Biochemist: A helix of our target, a transcriptional regulator from Burkholderiales, presents a methionine to this nanobody.

The target is MKLHTYLSQERGRAAMLARALRVKPPTISEWRRGVKRVPITQCLPIERATGGEVTRADLRDDWRTVWPDYKQKPSKRK

The starting nanobody is QVQLVESGGGLVQVGGSLRLSCVVSGSSFSTALVGWYRQAPGKRREMVADILAAGFTNYAGSVKGRFTISRDNAKKTSYLQMNNVKPEDTGVYYCRLAYYGSYWGQGTQVTVSS

Predicted starting complex, target first:
């Protein structure tokens, strides 16, 4: 799901993610609003911190170029 | 296949304590996000607590300071310690695993008696 959607589902997710990534809360706000592009180096840390709720493909539209070997995980129905 | 089994539910008196457990099988538990949710009759399912793989937590305001979420990665288990329970804590408690998808247990009933 998109970062904005993930952070909007429950109060305190932005603060929790900021602590987990060791970034300032305003940085999370800028990313969720799309004011700044999520840096390539932060995409996998965000994906891991959210348990894949927010993937690198959700964070950047150029993900196929940045991670050419990346494949989306199979659904649980496979 | 991912399976989640909640246990530890039951009847508890107002002001009492109860510990819920969620045992996960068939996934990489150590990298997953775990959440506890609850649903009272006639109400929507609501988040109670989240815990990231690295141990960072988030709580609903209604339970903050009374409930504690934890995880034991070696046992692939999450715990929800419920202290000073109130009648409004009555409901079915569900464990959720976020690992490139959302996985749910069948739930465990908690009933707070006055």
């Amino acid at each position: 799901m998109k970062l904005h959607t993930y952070l909007s589902q429950e109060r305190g997710r932005a603060a929790m993610l900021a602590r987990a990534l060791r970034v300032k809360p305003p940085t999370i706000s800028e990313w969720r609003r799309g004011v700044k592009r999520v840096p390539i180096t932060q995409c996998l840390p965000i994906e891991r911190a959210t348990g894949g709720e927010v993937t690198r493909a959700d964070l950047r539209d150029d993900w196929r170029t940045v991670w050419p070997d990346y494949k989306q995980k199979p659904s649980k129905r496979k | 296949q991912v399976q989640l089994v909640e246990s530890g539910g039951g009847l508890v008196q107002v002001g009492g304590s109860l510990r819920l457990s969620c045992v996960v099988s068939g996934s990489s538990f150590s990298t997953a996000l775990v959440g506890w949710y609850r649903q009272a009759p006639g109400k929507r399912r609501e988040m109670v607590a989240d815990i990231l793989a690295a141990g960072f937590t988030n709580y609903a305001g209604s339970v903050k300071g009374r409930f504690t979420i934890s995880r034991d990665n070696a046992k692939k288990t999450s715990y929800l310690q419920m202290n000073n329970v109130k009648p409004e804590d009555t409901g079915v408690y569900y464990c959720r695993l976020a690992y490139y998808g959302s996985y749910w247990g069948q739930g465990t009933q908690v009933t707070v008696s006055s």

Structural biologist: That is target Met16, numbering each chain sequentially, without an antibody scheme. All structures and binding effects here are computed, and none is measured.

Biochemist: Binder Leu52, in CDR2, rests against target Met16 and Ala49. What does Leu52 to Trp do?

Structural biologist: It is expected to reduce affinity greatly, so leucine stays. No reliable binding geometry emerges to show why.

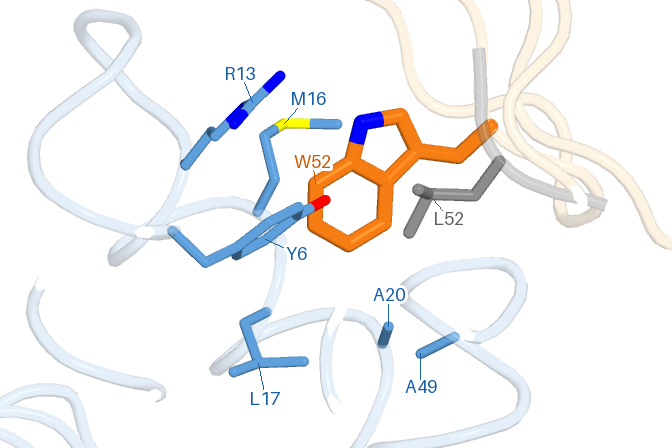
Leu52 to Trp near target Met16 and Ala49, with the old side chain gray, the new one orange and target residues blue. Dashes in these pictures mark polar contacts in a single prediction; some don't hold up in repeat predictions, and the text doesn't count them.

Biochemist: And Leu52 to Trp together with Leu33 to Ile? That CDR1 leucine touches target Thr50.

Structural biologist: This mutant ranks higher and becomes the working design. Ile33 still touches Thr50, while Trp52 spans target Met16, Leu17, Ala20 and Ala49. The wider hydrophobic coverage may outweigh three lost binder contacts: Asp50's salt bridge to target Arg13, Thr57's backbone hydrogen bond to Arg19, and Asn58's packing against Gly12. The tryptophan apparently needs Ile33.

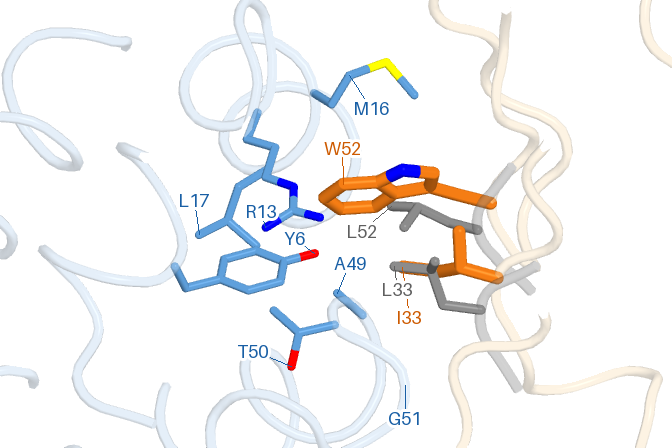
Leu52 to Trp and Leu33 to Ile, with target Met16, Leu17, Ala49 and Thr50.

Biochemist: In CDR3, Ala98 lies against target Glu53. What about Ala98 to Trp?

Structural biologist: That is computed to be highly unfavorable. The nanobody cannot be placed reliably, perhaps because an indole has no room there.

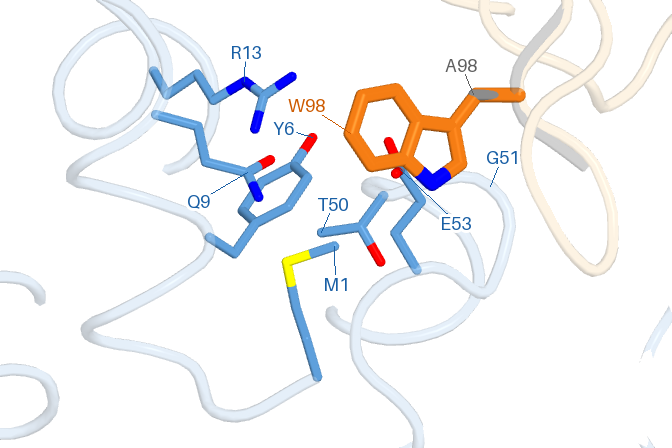
Ala98 to Trp, overlaid on the earlier pose, near target Arg13 and Glu53.

Biochemist: CDR3's Tyr100 hydrogen-bonds to target Glu47, lies against Glu47, Gly51 and Gly52, and bonds backbone to backbone with Gly51. How does Tyr100 to His fare?

Structural biologist: It ranks far lower, without a dependable pose. The shorter histidine may not reach Glu47.

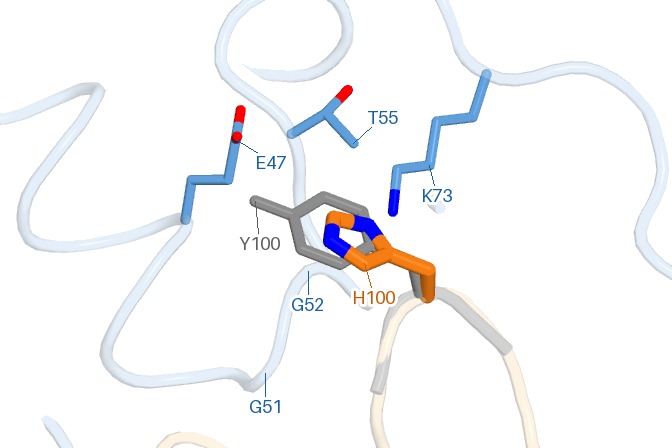
Tyr100 to His, overlaid on the earlier pose, near target Glu47 and Gly51.

Biochemist: And Tyr100 to Ser, starting from those same contacts?

Structural biologist: Serine is predicted to destabilize the complex severely, and its contacts are uncertain. Presumably a hydroxyl is little use without the ring's reach and packing surface.

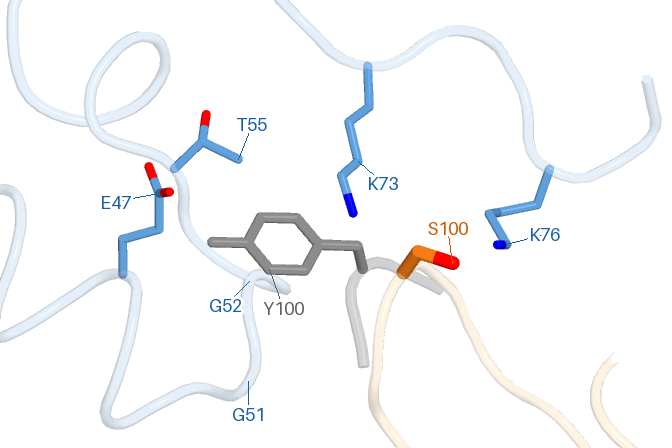
Tyr100 to Ser, overlaid on the earlier pose, near target Glu47 and Gly52.

Biochemist: What about Tyr100 to Phe with Thr57 to Val? That CDR2 threonine only grazes target Met16 and Arg19.

Structural biologist: The pair ranks far lower and yields no trustworthy structure. Phenylalanine lacks the hydroxyl for Glu47, but either mutation could be responsible.

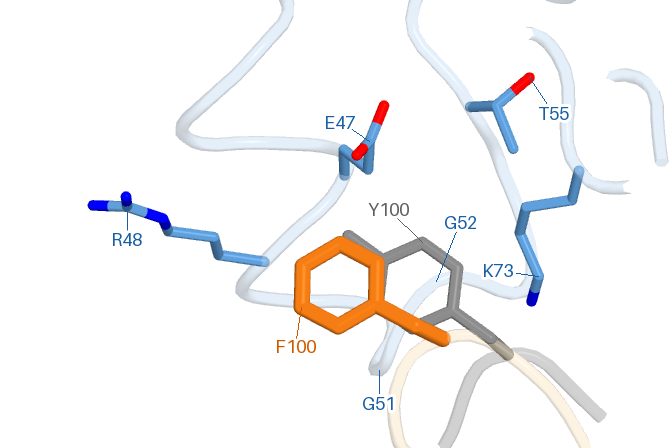
Tyr100 to Phe beside target Glu47, Gly51 and Gly52.

Biochemist: Phe56, in CDR2, covers target Met16, Arg19 and Ala20. What happens with Phe56 to Leu?

Structural biologist: It is expected to enhance affinity and joins the working design. Leucine keeps those partners, and framework Tyr37 now meets target Glu10. A smaller aliphatic group may sit more comfortably on this helix.

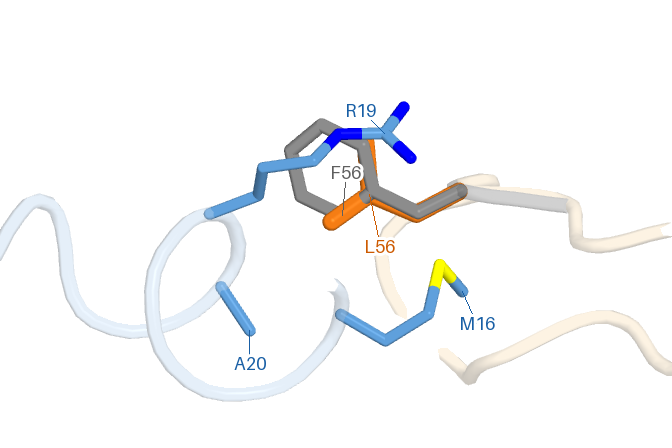
Phe56 to Leu against target Met16, Arg19 and Ala20.

Biochemist: Binder Ile33 contacts target Thr50. What does the reversal, Ile33 to Leu, do?

Structural biologist: It is computed to be unfavorable, so isoleucine remains. Both touch Thr50, leaving the difference unexplained by contacts, though beta branching may suit a binder carrying Trp52.

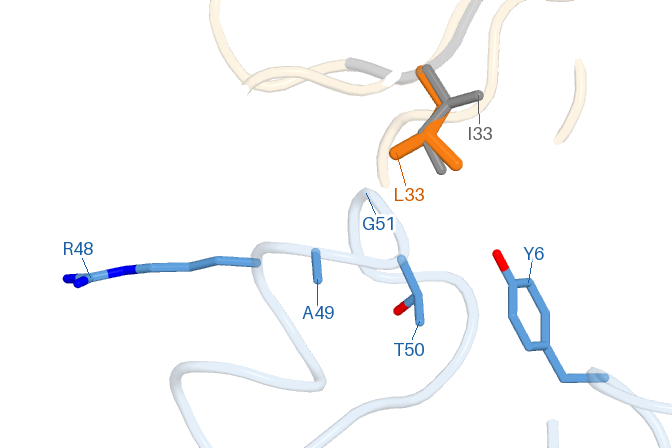
Ile33 to Leu near target Ala49, Thr50 and Gly51.

Biochemist: With Leu56 present, binder Tyr100 keeps its contacts and also touches target Thr55. How does Tyr100 to His do here?

Structural biologist: The mutant ranks far lower. Histidine retains the backbone bond to target Gly51 and packing against Gly52, but loses Glu47 and Thr55. The backbone bond alone seems insufficient.

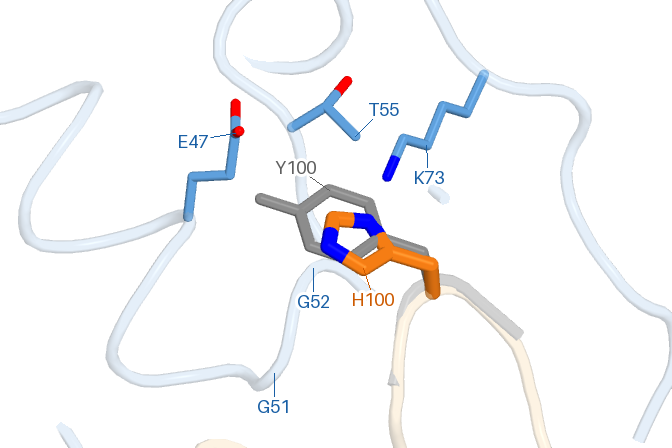
Tyr100 to His with target Glu47, Gly51, Gly52 and Thr55.

Biochemist: And binder Leu56 to Tyr, where leucine meets target Met16, Arg19 and Ala20?

Structural biologist: That is predicted to destabilize the complex markedly. Tyrosine reaches the same residues, but binder Tyr37 loses target Glu10. Since Phe56 also lacked that contact, an aromatic ring here may shift how the nanobody sits.

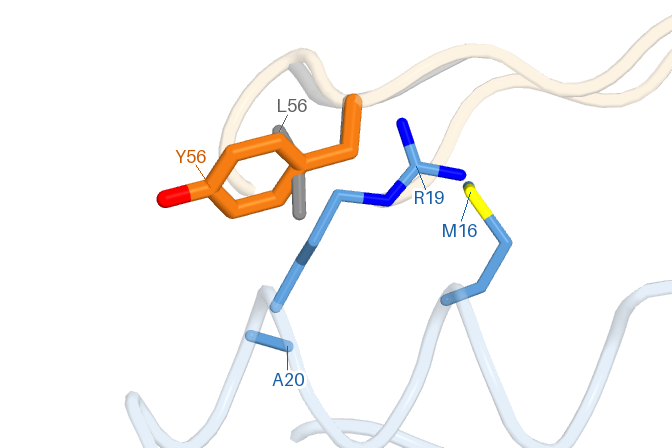
Leu56 to Tyr against target Met16, Arg19 and Ala20.

Biochemist: CDR2's Asp50 now only brushes target Met16. What about Asp50 to Thr?

Structural biologist: This is computed to be favorable, and the working design takes it. Threonine makes only glancing contact with target Glu10. The aspartate had already lost its salt bridge, so the gain may come from removing an unpaired negative charge near that glutamate.

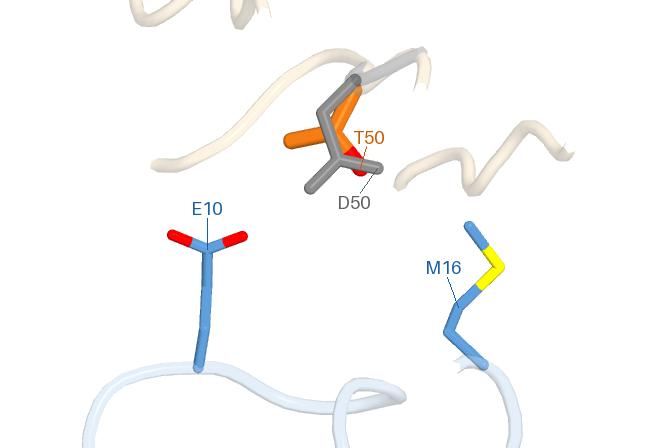
Asp50 to Thr near target Glu10 and Met16.

Biochemist: Binder Tyr100 still engages target Glu47, Gly51 and Gly52. What does Tyr100 to Arg give?

Structural biologist: Arginine is expected to reduce affinity sharply. It keeps the backbone bond to Gly51, but forms no salt bridge with Glu47 and lies near target Lys73. Lost ring packing and charge repulsion probably both contribute.

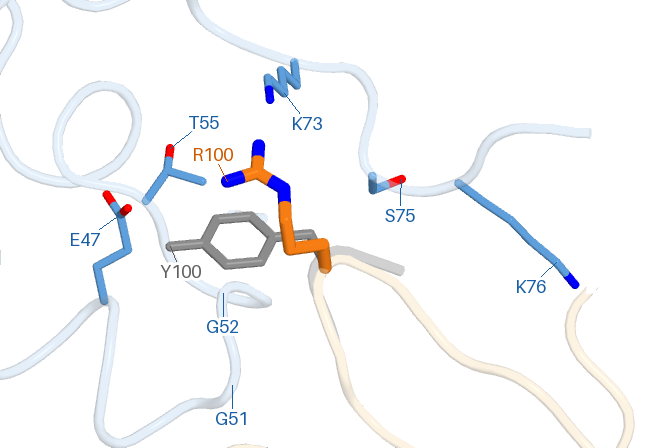
Tyr100 to Arg with target Glu47, Gly51 and Lys73.

Biochemist: Binder Trp52 covers target Met16, Leu17, Ala20 and Ala49. And Trp52 to Leu?

Structural biologist: It ranks lower, so tryptophan stays. Leucine reaches only Met16, which probably explains the drop. Elsewhere, binder Ile33 gains target Gly51, binder Thr57 regains its bond to Arg19, binder Tyr100 trades packing against Gly51 for Thr55, and binder Asn58 loses its hydrogen bond to the target's Arg11 backbone.

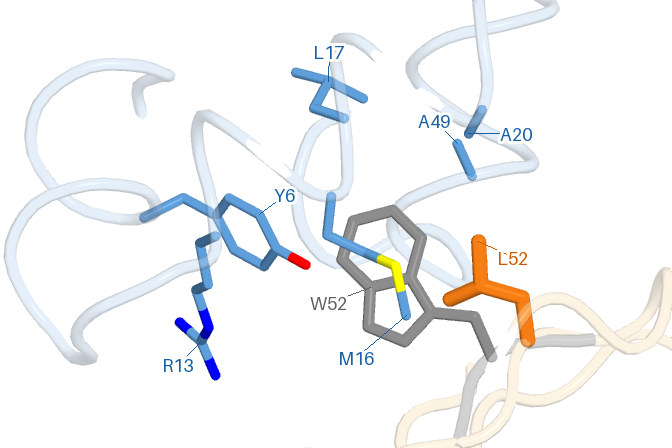
Trp52 to Leu among target Met16, Leu17, Ala20 and Ala49.

Biochemist: What of Leu56 to Phe with Arg96 to Asp? The leucine rests on target Met16, Arg19 and Ala20, while CDR3's Arg96 forms a salt bridge with target Glu53, close to target Arg13.

Structural biologist: Together they are computed to be strongly unfavorable, with no credible pose. Aspartate could repel Glu53, but phenylalanine already ranks below leucine, so the charge reversal cannot be judged separately.

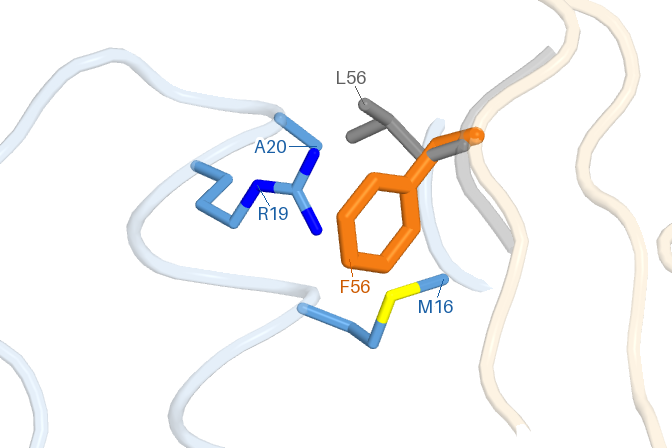
Leu56 to Phe, overlaid on the earlier pose, near target Met16, Arg19 and Ala20.

Biochemist: And Tyr99 to Ser with Tyr100 to Gln, in CDR3? Tyr99 skims target Gly51, while Tyr100 holds Glu47 and both glycines.

Structural biologist: That mutant ranks far lower, and its placement is uncertain. Losing Tyr100 is the likelier cause, given the single mutants, though Ser99 may contribute.

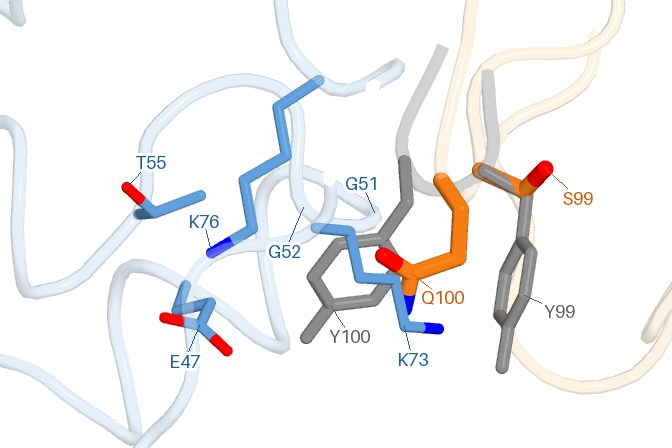
Tyr99 to Ser and Tyr100 to Gln, overlaid on the earlier pose, near target Glu47 and Gly51.

Biochemist: How about binder Leu56 to Ile, on that patch of target Met16, Arg19 and Ala20?

Structural biologist: Isoleucine is predicted to destabilize the complex. It touches the same patch, but binder Tyr100 loses its packing against target Gly51. Branching nearer the backbone may nudge the interface.

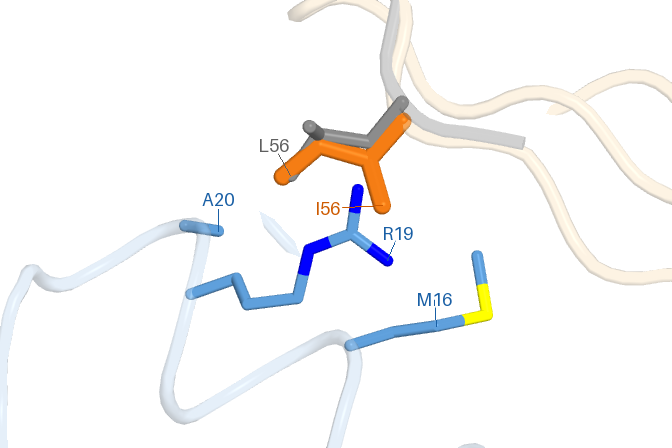
Leu56 to Ile against target Met16, Arg19 and Ala20.

Biochemist: Which design ranks highest overall?

Structural biologist: The one carrying Leu33 to Ile, Asp50 to Thr, Leu52 to Trp and Phe56 to Leu. It ranks far above the start, with a confidently predicted interface.

Its sequence is QVQLVESGGGLVQVGGSLRLSCVVSGSSFSTAIVGWYRQAPGKRREMVATIWAAGLTNYAGSVKGRFTISRDNAKKTSYLQMNNVKPEDTGVYYCRLAYYGSYWGQGTQVTVSS

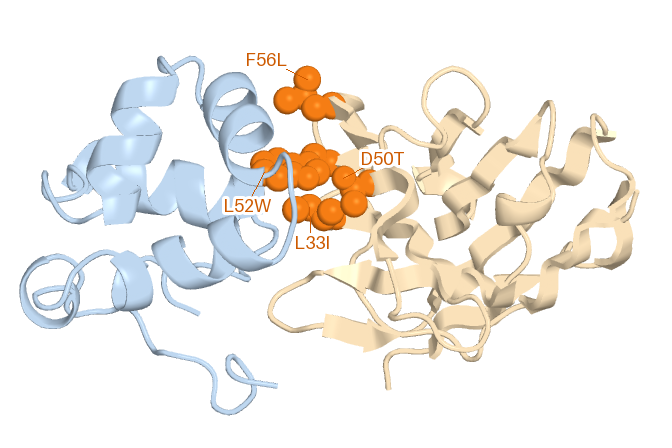
The final complex, with the target pale blue, the binder pale orange and side chains differing from the start as orange spheres.

Biochemist: So what does this target want from a binder?

Structural biologist: The predictions favor hydrophobic cover around target Met16: tryptophan at binder position 52, provided isoleucine occupies 33, and leucine at 56. They favor tyrosine at 100, with its ring against the target's glycine pair and a hydrogen bond to Glu47, and neutral threonine over aspartate at binder position 50. In the final model, binder Arg96 also pairs with target Glu53, while binder Tyr37 and Asn58 hydrogen-bond to target Glu10 and the Arg11 backbone, respectively, though no mutant isolates their contributions. The predictions argue against replacing Tyr100, putting tryptophan's bulk at 98, or using aromatics or isoleucine at 56.